Designing a minibinder for archaeal SRP19

A tryptophan sits in a loop of the archaeal signal recognition particle 19 kDa protein (SRP19), beside strands carrying valine, tyrosine and isoleucine. Lysines and arginines border this hydrophobic patch, which our 91-residue helical minibinder is modelled to cover. Every structure and binding effect here is computed, not measured.

The target sequence: MKQPGKRVIWPANLDSTKSREEGRKLAKGLAVQAPRLEEINEAATRLSLEAEVAAGKSRPRSWWEKGGYVILPKNDARTTMLRSLASEIKKIRAAKSSQEKTRK

The starting binder: HHLSPEEREIRRLARRYARIVRLMVEDDDPSGLRNFARFMRAEIKADPRSYLRILRLLYRSIKGDPNPDPDVMRMLRELIREAEEAVRAQQ

A model of the two together, with the target as the first chain:
Amino acid sequence: MKQPGKRVIWPANLDSTKSREEGRKLAKGLAVQAPRLEEINEAATRLSLEAEVAAGKSRPRSWWEKGGYVILPKNDARTTMLRSLASEIKKIRAAKSSQEKTRK
Amino acid sequence: HHLSPEEREIRRLARRYARIVRLMVEDDDPSGLRNFARFMRAEIKADPRSYLRILRLLYRSIKGDPNPDPDVMRMLRELIREAEEAVRAQQ
């Protein structure tokens, strides 16, 4: 009958380098250092969440740029969603670190 | 005849920003609105003329709602003032 509403997620919400005043909504130990929009999008995909990623006009493709936001379905409480995203990003980073040669 | 591609993009962005502002109000997310203001300030710095236009359209859209959130209206007036100052500084 009804679909869940939508929620705006900012990278600062799960960013361990940001203060709560700056928008962090997770304890630092649960958060991730400087998450990128691309990582949040990949994490959402792994969690089977339909994400809408958006950036500002001056940064139309923002894989490597700061700023922007993600819109996700409100399937869970905000803290639960953020914790799941942060956990998935940590897994993504661990997997990439194991596969990369570091000669660059 | 036609709106320019730039004009269409400005209107599209204003509509998208209106949507996310409304989502954050509905989700009772005042810290999200602060993040939106920070995001807008970074965009104003990068392109003050475009963002002044975008913010004026966004303001008109939100003002037209049946009961506009007064904190949002205050935030948007402040951002418009900042964009106007940034445009002046470009000379």
């Amino acid at each position: 009958m009804k679909q869940p509403g939508k929620r705006v997620i900012w990278p600062a919400n799960l960013d361990s380098t940001k203060s709560r005043e700056e928008g962090r909504k997770l304890a630092k130990g649960l958060a991730v250092q400087a998450p990128r929009l691309e990582e949040i999008n990949e994490a959402a995909t792994r969690l089977s969440l339909e994400a809408e990623v958006a950036a500002g006009k001056s940064r139309p493709r923002s894989w490597w740029e700061k700023g922007g936001y993600v819109i996700l379905p409100k399937n869970d409480a905000r803290t639960t969603m953020l914790r799941s995203l942060a956990s998935e990003i940590k897994k993504i980073r661990a997997a990439k670190s194991s596969q990369e040669k570091t000669r660059k | 005849h036609h709106l320019s591609p730039e004009e269409r993009e400005i209107r599209r962005l204003a509509r998208r920003y209106a949507r996310i502002v409304r989502l954050m109000v509905e989700d009772d997310d005042p810290s999200g609105l602060r993040n939106f203001a920070r995001f807008m300030r970074a965009e104003i710095k990068a392109d003050p003329r475009s963002y002044l236009r975008i913010l004026r359209l966004l303001y008109r859209s939100i003002k037209g709602d049946p009961n506009p959130d007064p904190d949002v209206m205050r935030m948007l007036r402040e951002l418009i003032r900042e964009a106007e100052e940034a445009v002046r500084a470009q000379q």

Each design mutates the reference, meaning the best binder so far, and is compared with it. We begin with the starting binder in that role.

Suppose someone swaps in I20Q and L23F. Is that an upgrade for binding? Result: no, a large predicted downgrade. In the binder's first helix, I20 rests against target V8, W10, Y69 and I71, and L23 against K6, V8 and I71. The mutant cannot be placed reliably on the target. A polar amide on this patch or crowding by the phenyl ring could be responsible.

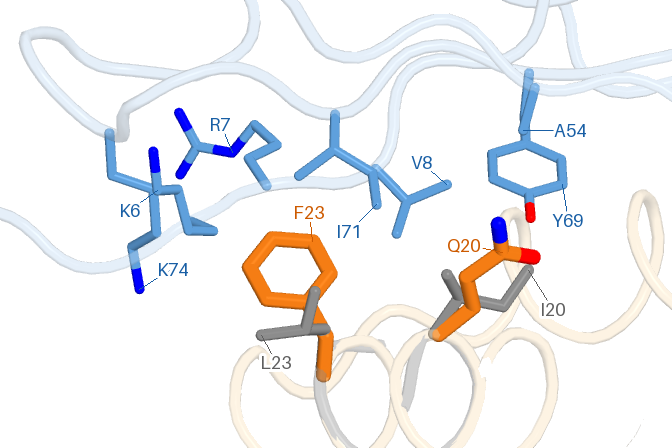
I20Q and L23F overlaid on the reference pose, with old side chains gray, new ones orange, and target residues including V8, Y69 and I71 blue. Only one of the repeated predictions is pictured each time, with dashes for its possible hydrogen bonds; the description keeps to bonds found in a majority of the models.

Is binding lost with Y17I? Result: yes, predicted binding declines sharply. Binder Y17, in the first helix, only grazes target A55, G56, K57 and Y69. Isoleucine makes no lasting contact, and the backbone hydrogen bond from binder G32 to target W10 disappears. These small changes do not explain so large a drop.

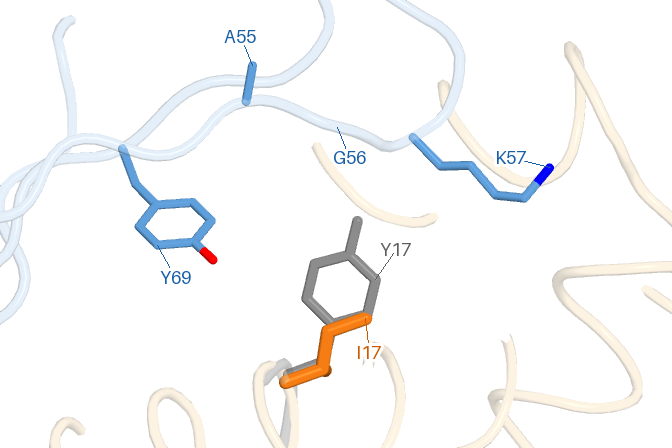
Y17I beside target A55, G56, K57 and Y69.

What's the binding verdict on D29E with D47E? Result: unfavorable, with weaker binding predicted. Both binder loop residues keep their charge and grow by one carbon. Position 47 retains its salt bridge to target K57, while position 29 keeps the bridge to K25 but loses the one to R78. Aspartate may have the better reach at 29, though the pair leaves that unproven.

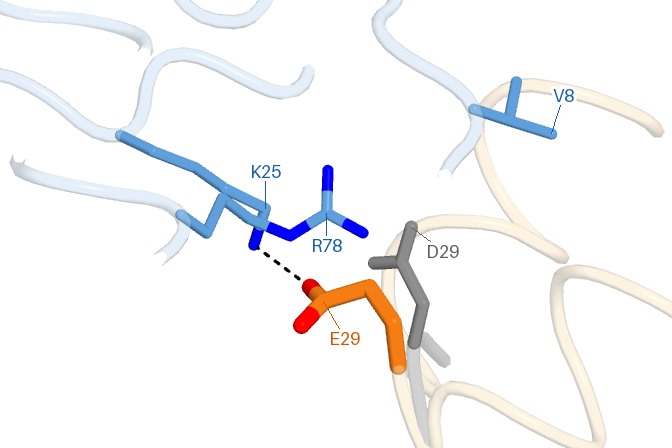
D29E with target V8, K25 and R78.

Do F36E and E43K impair binding? Result: yes, modelled binding is severely impaired. In the binder's second helix, F36 lies against target W10, while E43 hydrogen-bonds to K57 and S58 and pairs with R59. No dependable complex emerges for the mutant. A charge against the tryptophan and a lysine facing a positive loop are both plausible causes.

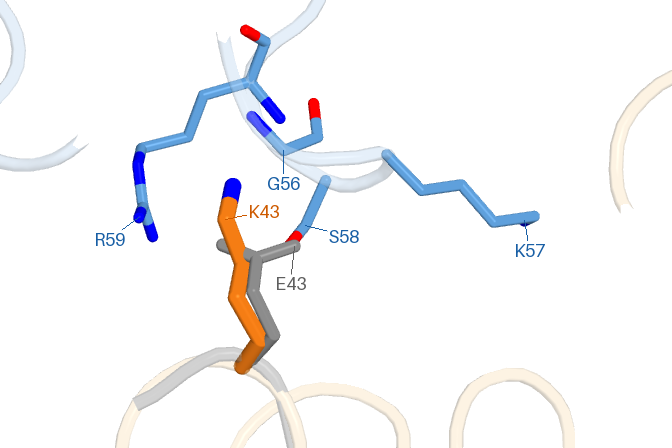
E43K overlaid on the reference pose, near target G56, K57, S58 and R59.

True or false: I20K boosts affinity for the target. Result: false, predicted affinity goes far down. Lysine replaces the isoleucine nestled among target V8, W10, Y69 and I71, and the binder's placement becomes uncertain. Burying a charge among these side chains is probably too costly.

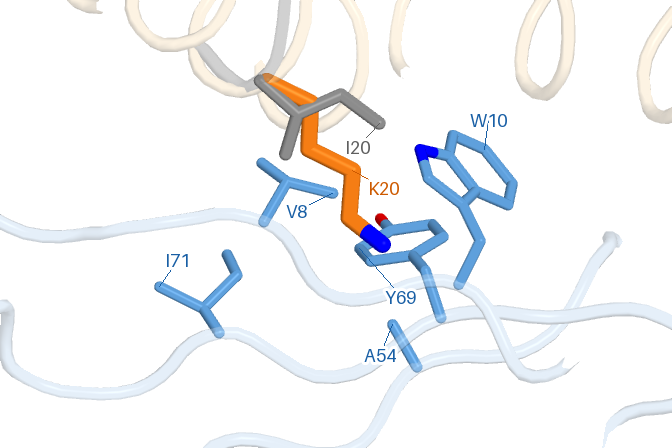
I20K overlaid on the reference pose, among target V8, W10, Y69 and I71.

Would swapping in E43M be an upgrade? Result: no, a predicted downgrade. The binder's glutamate engages the target loop from G56 to R59, whereas methionine lies against target W63 and K66. Those new contacts apparently do not repay the lost hydrogen bonds and salt bridge.

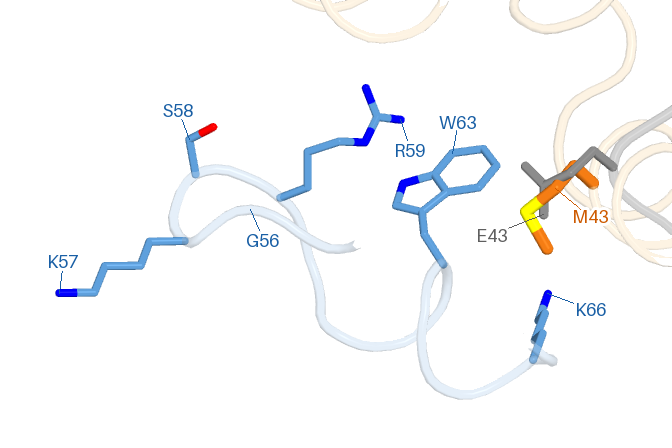
E43M with target G56 through R59, W63 and K66.

Is binding lost with L13Q and L23T? Result: yes, computed binding declines. Binder position 13, in the first helix, still leans on target K57. Threonine at 23 keeps target K6 and V8 and adds R7, but no longer reaches I71. Poorer hydrophobic coverage may be the cost, although neither mutation is tested alone.

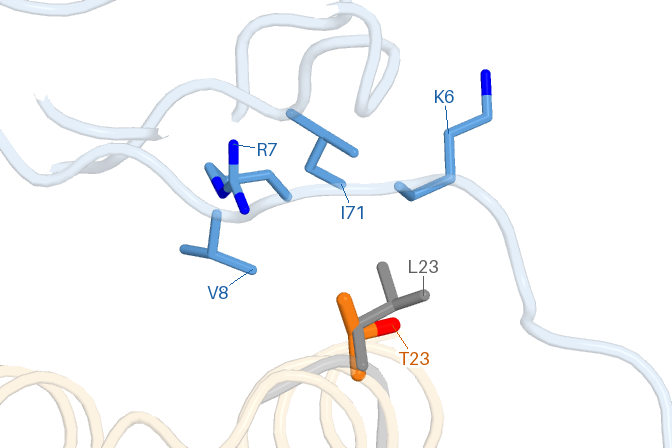
L23T beside target K6, R7, V8 and I71.

What's the verdict on M24L with R38E? Result: indifferent, with no real change in predicted binding. Leucine at 24, in the first helix, keeps target V8 but lets go of W10. Glutamate at 38, in the second, gives up arginine's contacts with target E21 and E22. A new hydrogen bond from binder N35 to the E22 backbone may compensate. Neither mutation is kept.

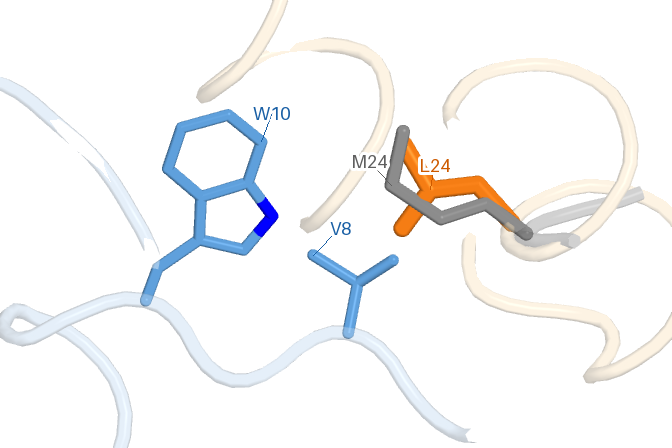
M24L next to target V8 and W10.

Does G32W impair binding? Result: yes, predicted binding is badly impaired. Binder G32, in the second helix, comes close enough to target W10 to hydrogen-bond through its backbone. With tryptophan there, no convincing bound arrangement appears. The likely reason is that such a close approach leaves no room for a large ring.

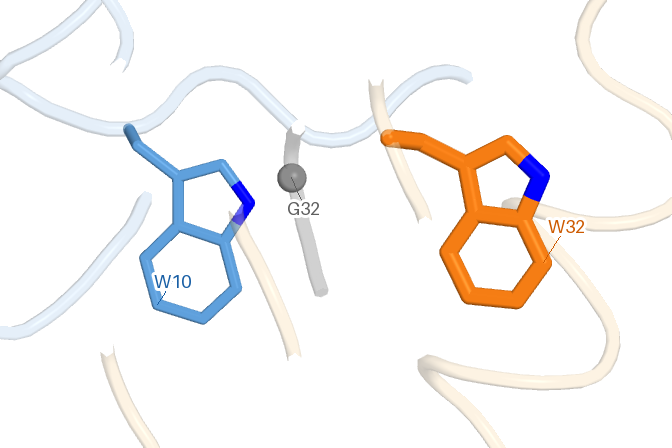
G32W beside target W10.

True or false: D29M with A46L boosts affinity. Result: false, expected affinity falls steeply. Binder D29 forms salt bridges with target K25 and R78, while A46, in the second helix, only brushes S58. The mutant has no well-defined position on the target. Losing the negative charge is the more obvious suspect, but the leucine may contribute.

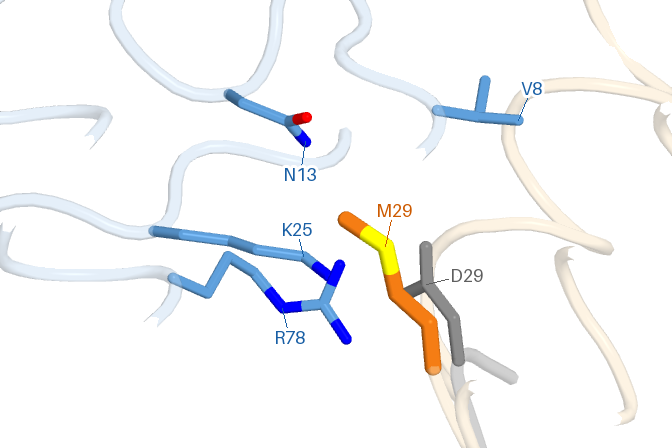
D29M overlaid on the reference pose, near target V8, N13, K25 and R78.

Suppose someone swaps in I54M. Is that an upgrade? Result: no, the prediction is more of a wash. Neither side chain at this third-helix position makes sustained contact with the target, which probably explains the tolerance. Binder G32 loses its hydrogen bond to target W10 here too, suggesting that this bond alone is not decisive. The reference keeps I54.

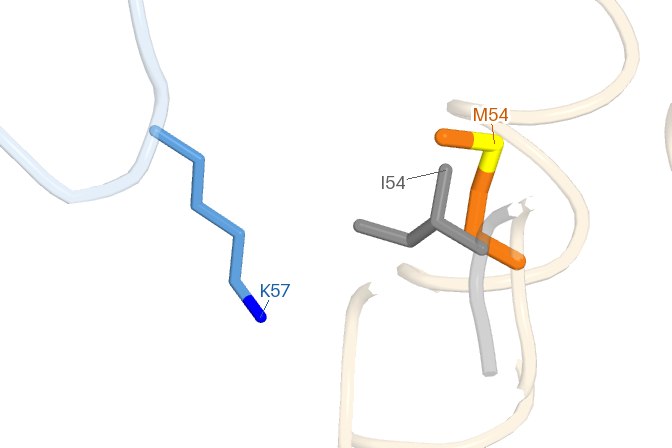
I54M shown with target K57.

Is binding lost with S31A and F36L? Result: yes, modelled binding declines. Alanine removes the hydroxyl that links the binder's second helix to target K25. Leucine at 36 still touches target W10, but offers no aromatic ring. Either loss could matter.

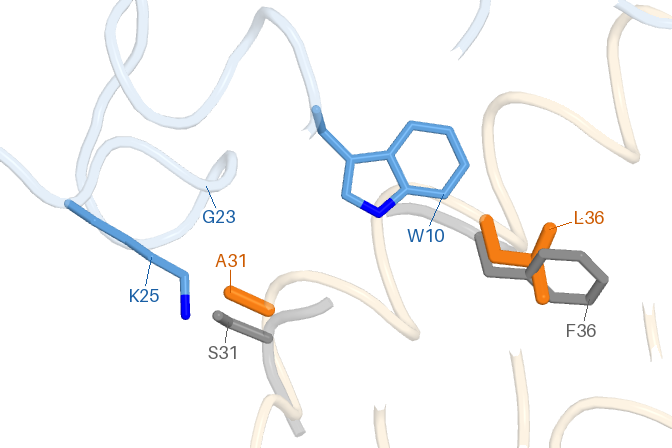
F36L and S31A with target W10, G23 and K25.

What's the binding verdict on D27N? Result: unfavorable, with weaker binding expected. Binder D27, at the end of the first helix, forms salt bridges with target R7, K74 and R78. Asparagine instead hydrogen-bonds to K74 and the K6 backbone, and nearby binder D29 loses its bridge to K25. The two side chains are similar in shape, so charge seems to be what counts.

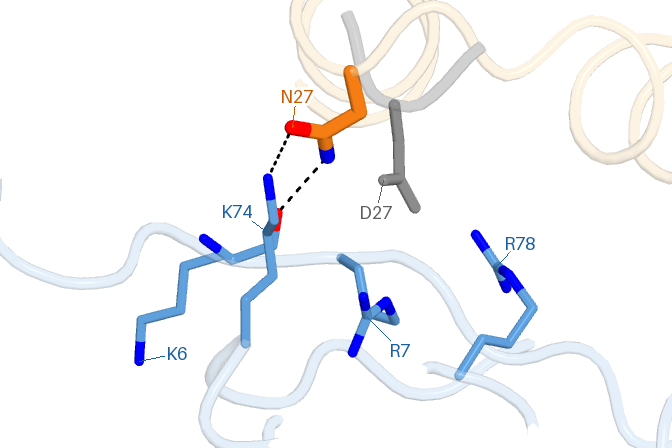
D27N among target K6, R7, K74 and R78.

Does L23P impair binding? Result: yes, the predicted damage is large. The binder's leucine covers target K6, V8 and I71, and the proline version yields no trustworthy complex. Proline lacks the backbone hydrogen that a helix needs, so it may distort the first helix as well as remove hydrophobic surface.

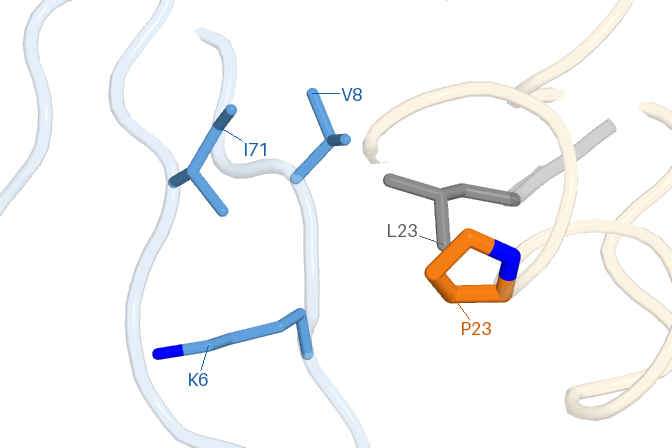
L23P beside target K6, V8 and I71.

True or false: F36S boosts affinity. Result: false, computed affinity goes down. Serine still touches target W10, but binder I20 loses target I71 and binder D29 loses its salt bridge to R78. The phenyl ring may both cover the tryptophan and help seat the surrounding interface.

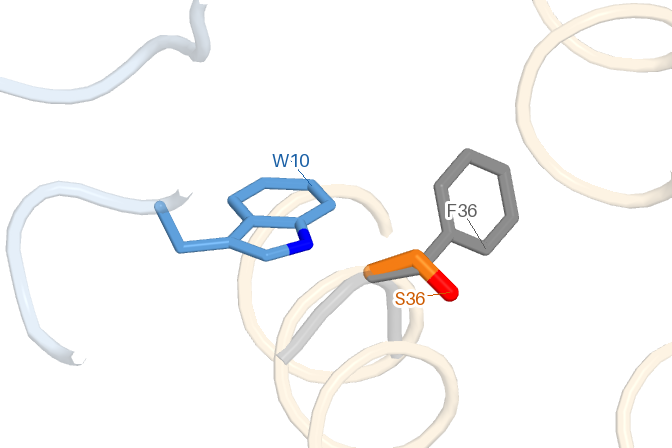
F36S next to target W10.

Would swapping in E26D and A46R be an upgrade? Result: yes, a predicted upgrade. Binder position 26, in the first helix, has no persistent target contact before or after. A46 skims target S58, and arginine finds no stable partner in this model. The contacts do not explain the gain, and neither mutation can claim it alone. Both are carried into the new reference.

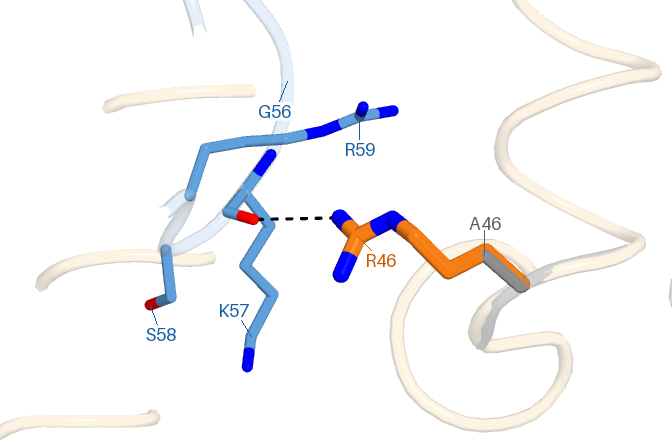
A46R with target G56, K57, S58 and R59.

Is binding lost with I20T? Result: no, predicted binding is gained. In the reference, binder I20 touches target V8, Y69 and I71. Threonine keeps V8 and Y69 and adds a hydrogen bond to Y69, while binder L23 picks up I71. Branched like isoleucine and uncharged, threonine plausibly preserves the fit while placing a hydroxyl within the tyrosine's reach. T20 joins D26 and R46 in the reference.

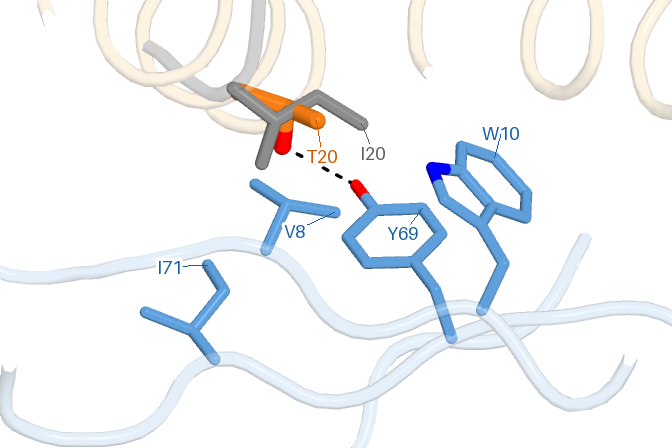
I20T among target V8, W10, Y69 and I71.

What's the verdict on T20A with N35H? Result: unfavorable, with much weaker binding predicted. Alanine still touches target Y69 but loses both the hydrogen bond and the contact with V8. Histidine at 35, in the second helix, lies against target W10 as asparagine does. The clearer losses are at position 20, but the bulkier histidine could share the blame.

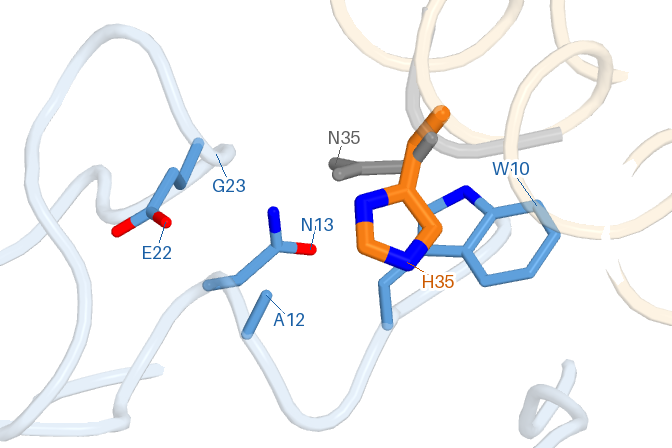
N35H with target W10, A12, N13, E22 and G23.

Do R38Q and D47S impair binding? Result: no, modelled binding is left about intact. Binder position 38 releases target E21 and E22, and position 47 loses its salt bridge to K57. Meanwhile binder N35 gains a hydrogen bond to the target's E22 backbone, and binder E43 regains G56 and K57, perhaps offsetting the losses. Neither mutation is carried forward.

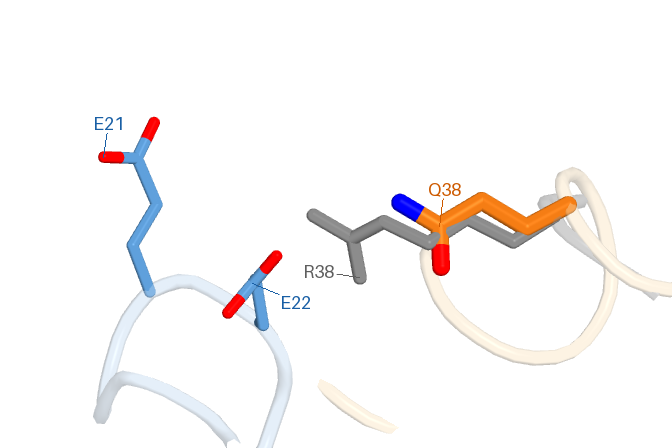
R38Q beside target E21 and E22.

The best design overall carries I20T, E26D and A46R, and is predicted to bind far better than the start, with a confidently modelled interface.

Its sequence: HHLSPEEREIRRLARRYARTVRLMVDDDDPSGLRNFARFMRAEIKRDPRSYLRILRLLYRSIKGDPNPDPDVMRMLRELIREAEEAVRAQQ

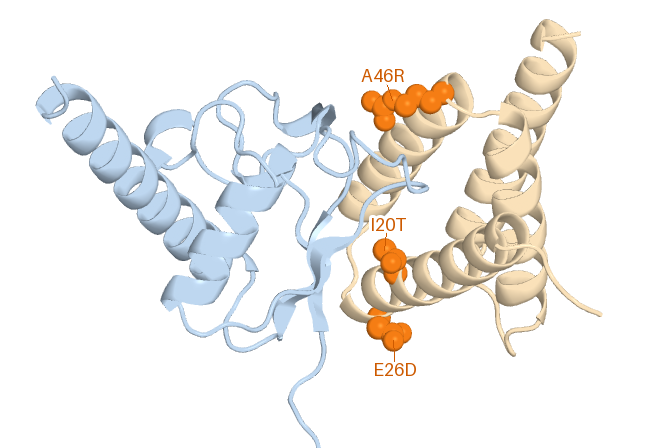
The final complex, with the target pale blue, the binder pale orange, and the I20T, E26D and A46R side chains as orange spheres.

So what does this target want? The predictions favor a close, uncharged fit over target V8, W10, Y69 and I71. Binder L23, M24, F36 and F39 supply the hydrophobic surface, although F39 is never varied. Position 20 does best with threonine, which combines compact packing with a hydrogen bond to Y69. The models also favor glycine over bulk at 32, phenylalanine at 36, and tyrosine at 17, which hydrogen-bonds to the target's A55 backbone in the final complex.

Around that center, the predictions favor short acidic side chains at binder 27 and 29, facing target R7, K25, K74 and R78. Binder positions 38, 47 and 54 look more forgiving. Glutamate beats methionine at 43 in the starting binder, yet in the final model the target's K57 loop is held by other binder residues, including E6, E9, D47 and Y51. Binder R46 even lies against the like-charged target R59, so charge matching alone does not account for that edge.

The changes to avoid, by these predictions, are a charge in the hydrophobic center, a large side chain at 32, a proline within the first helix, and loss of the negative charge that faces the target's cluster of lysines and arginines.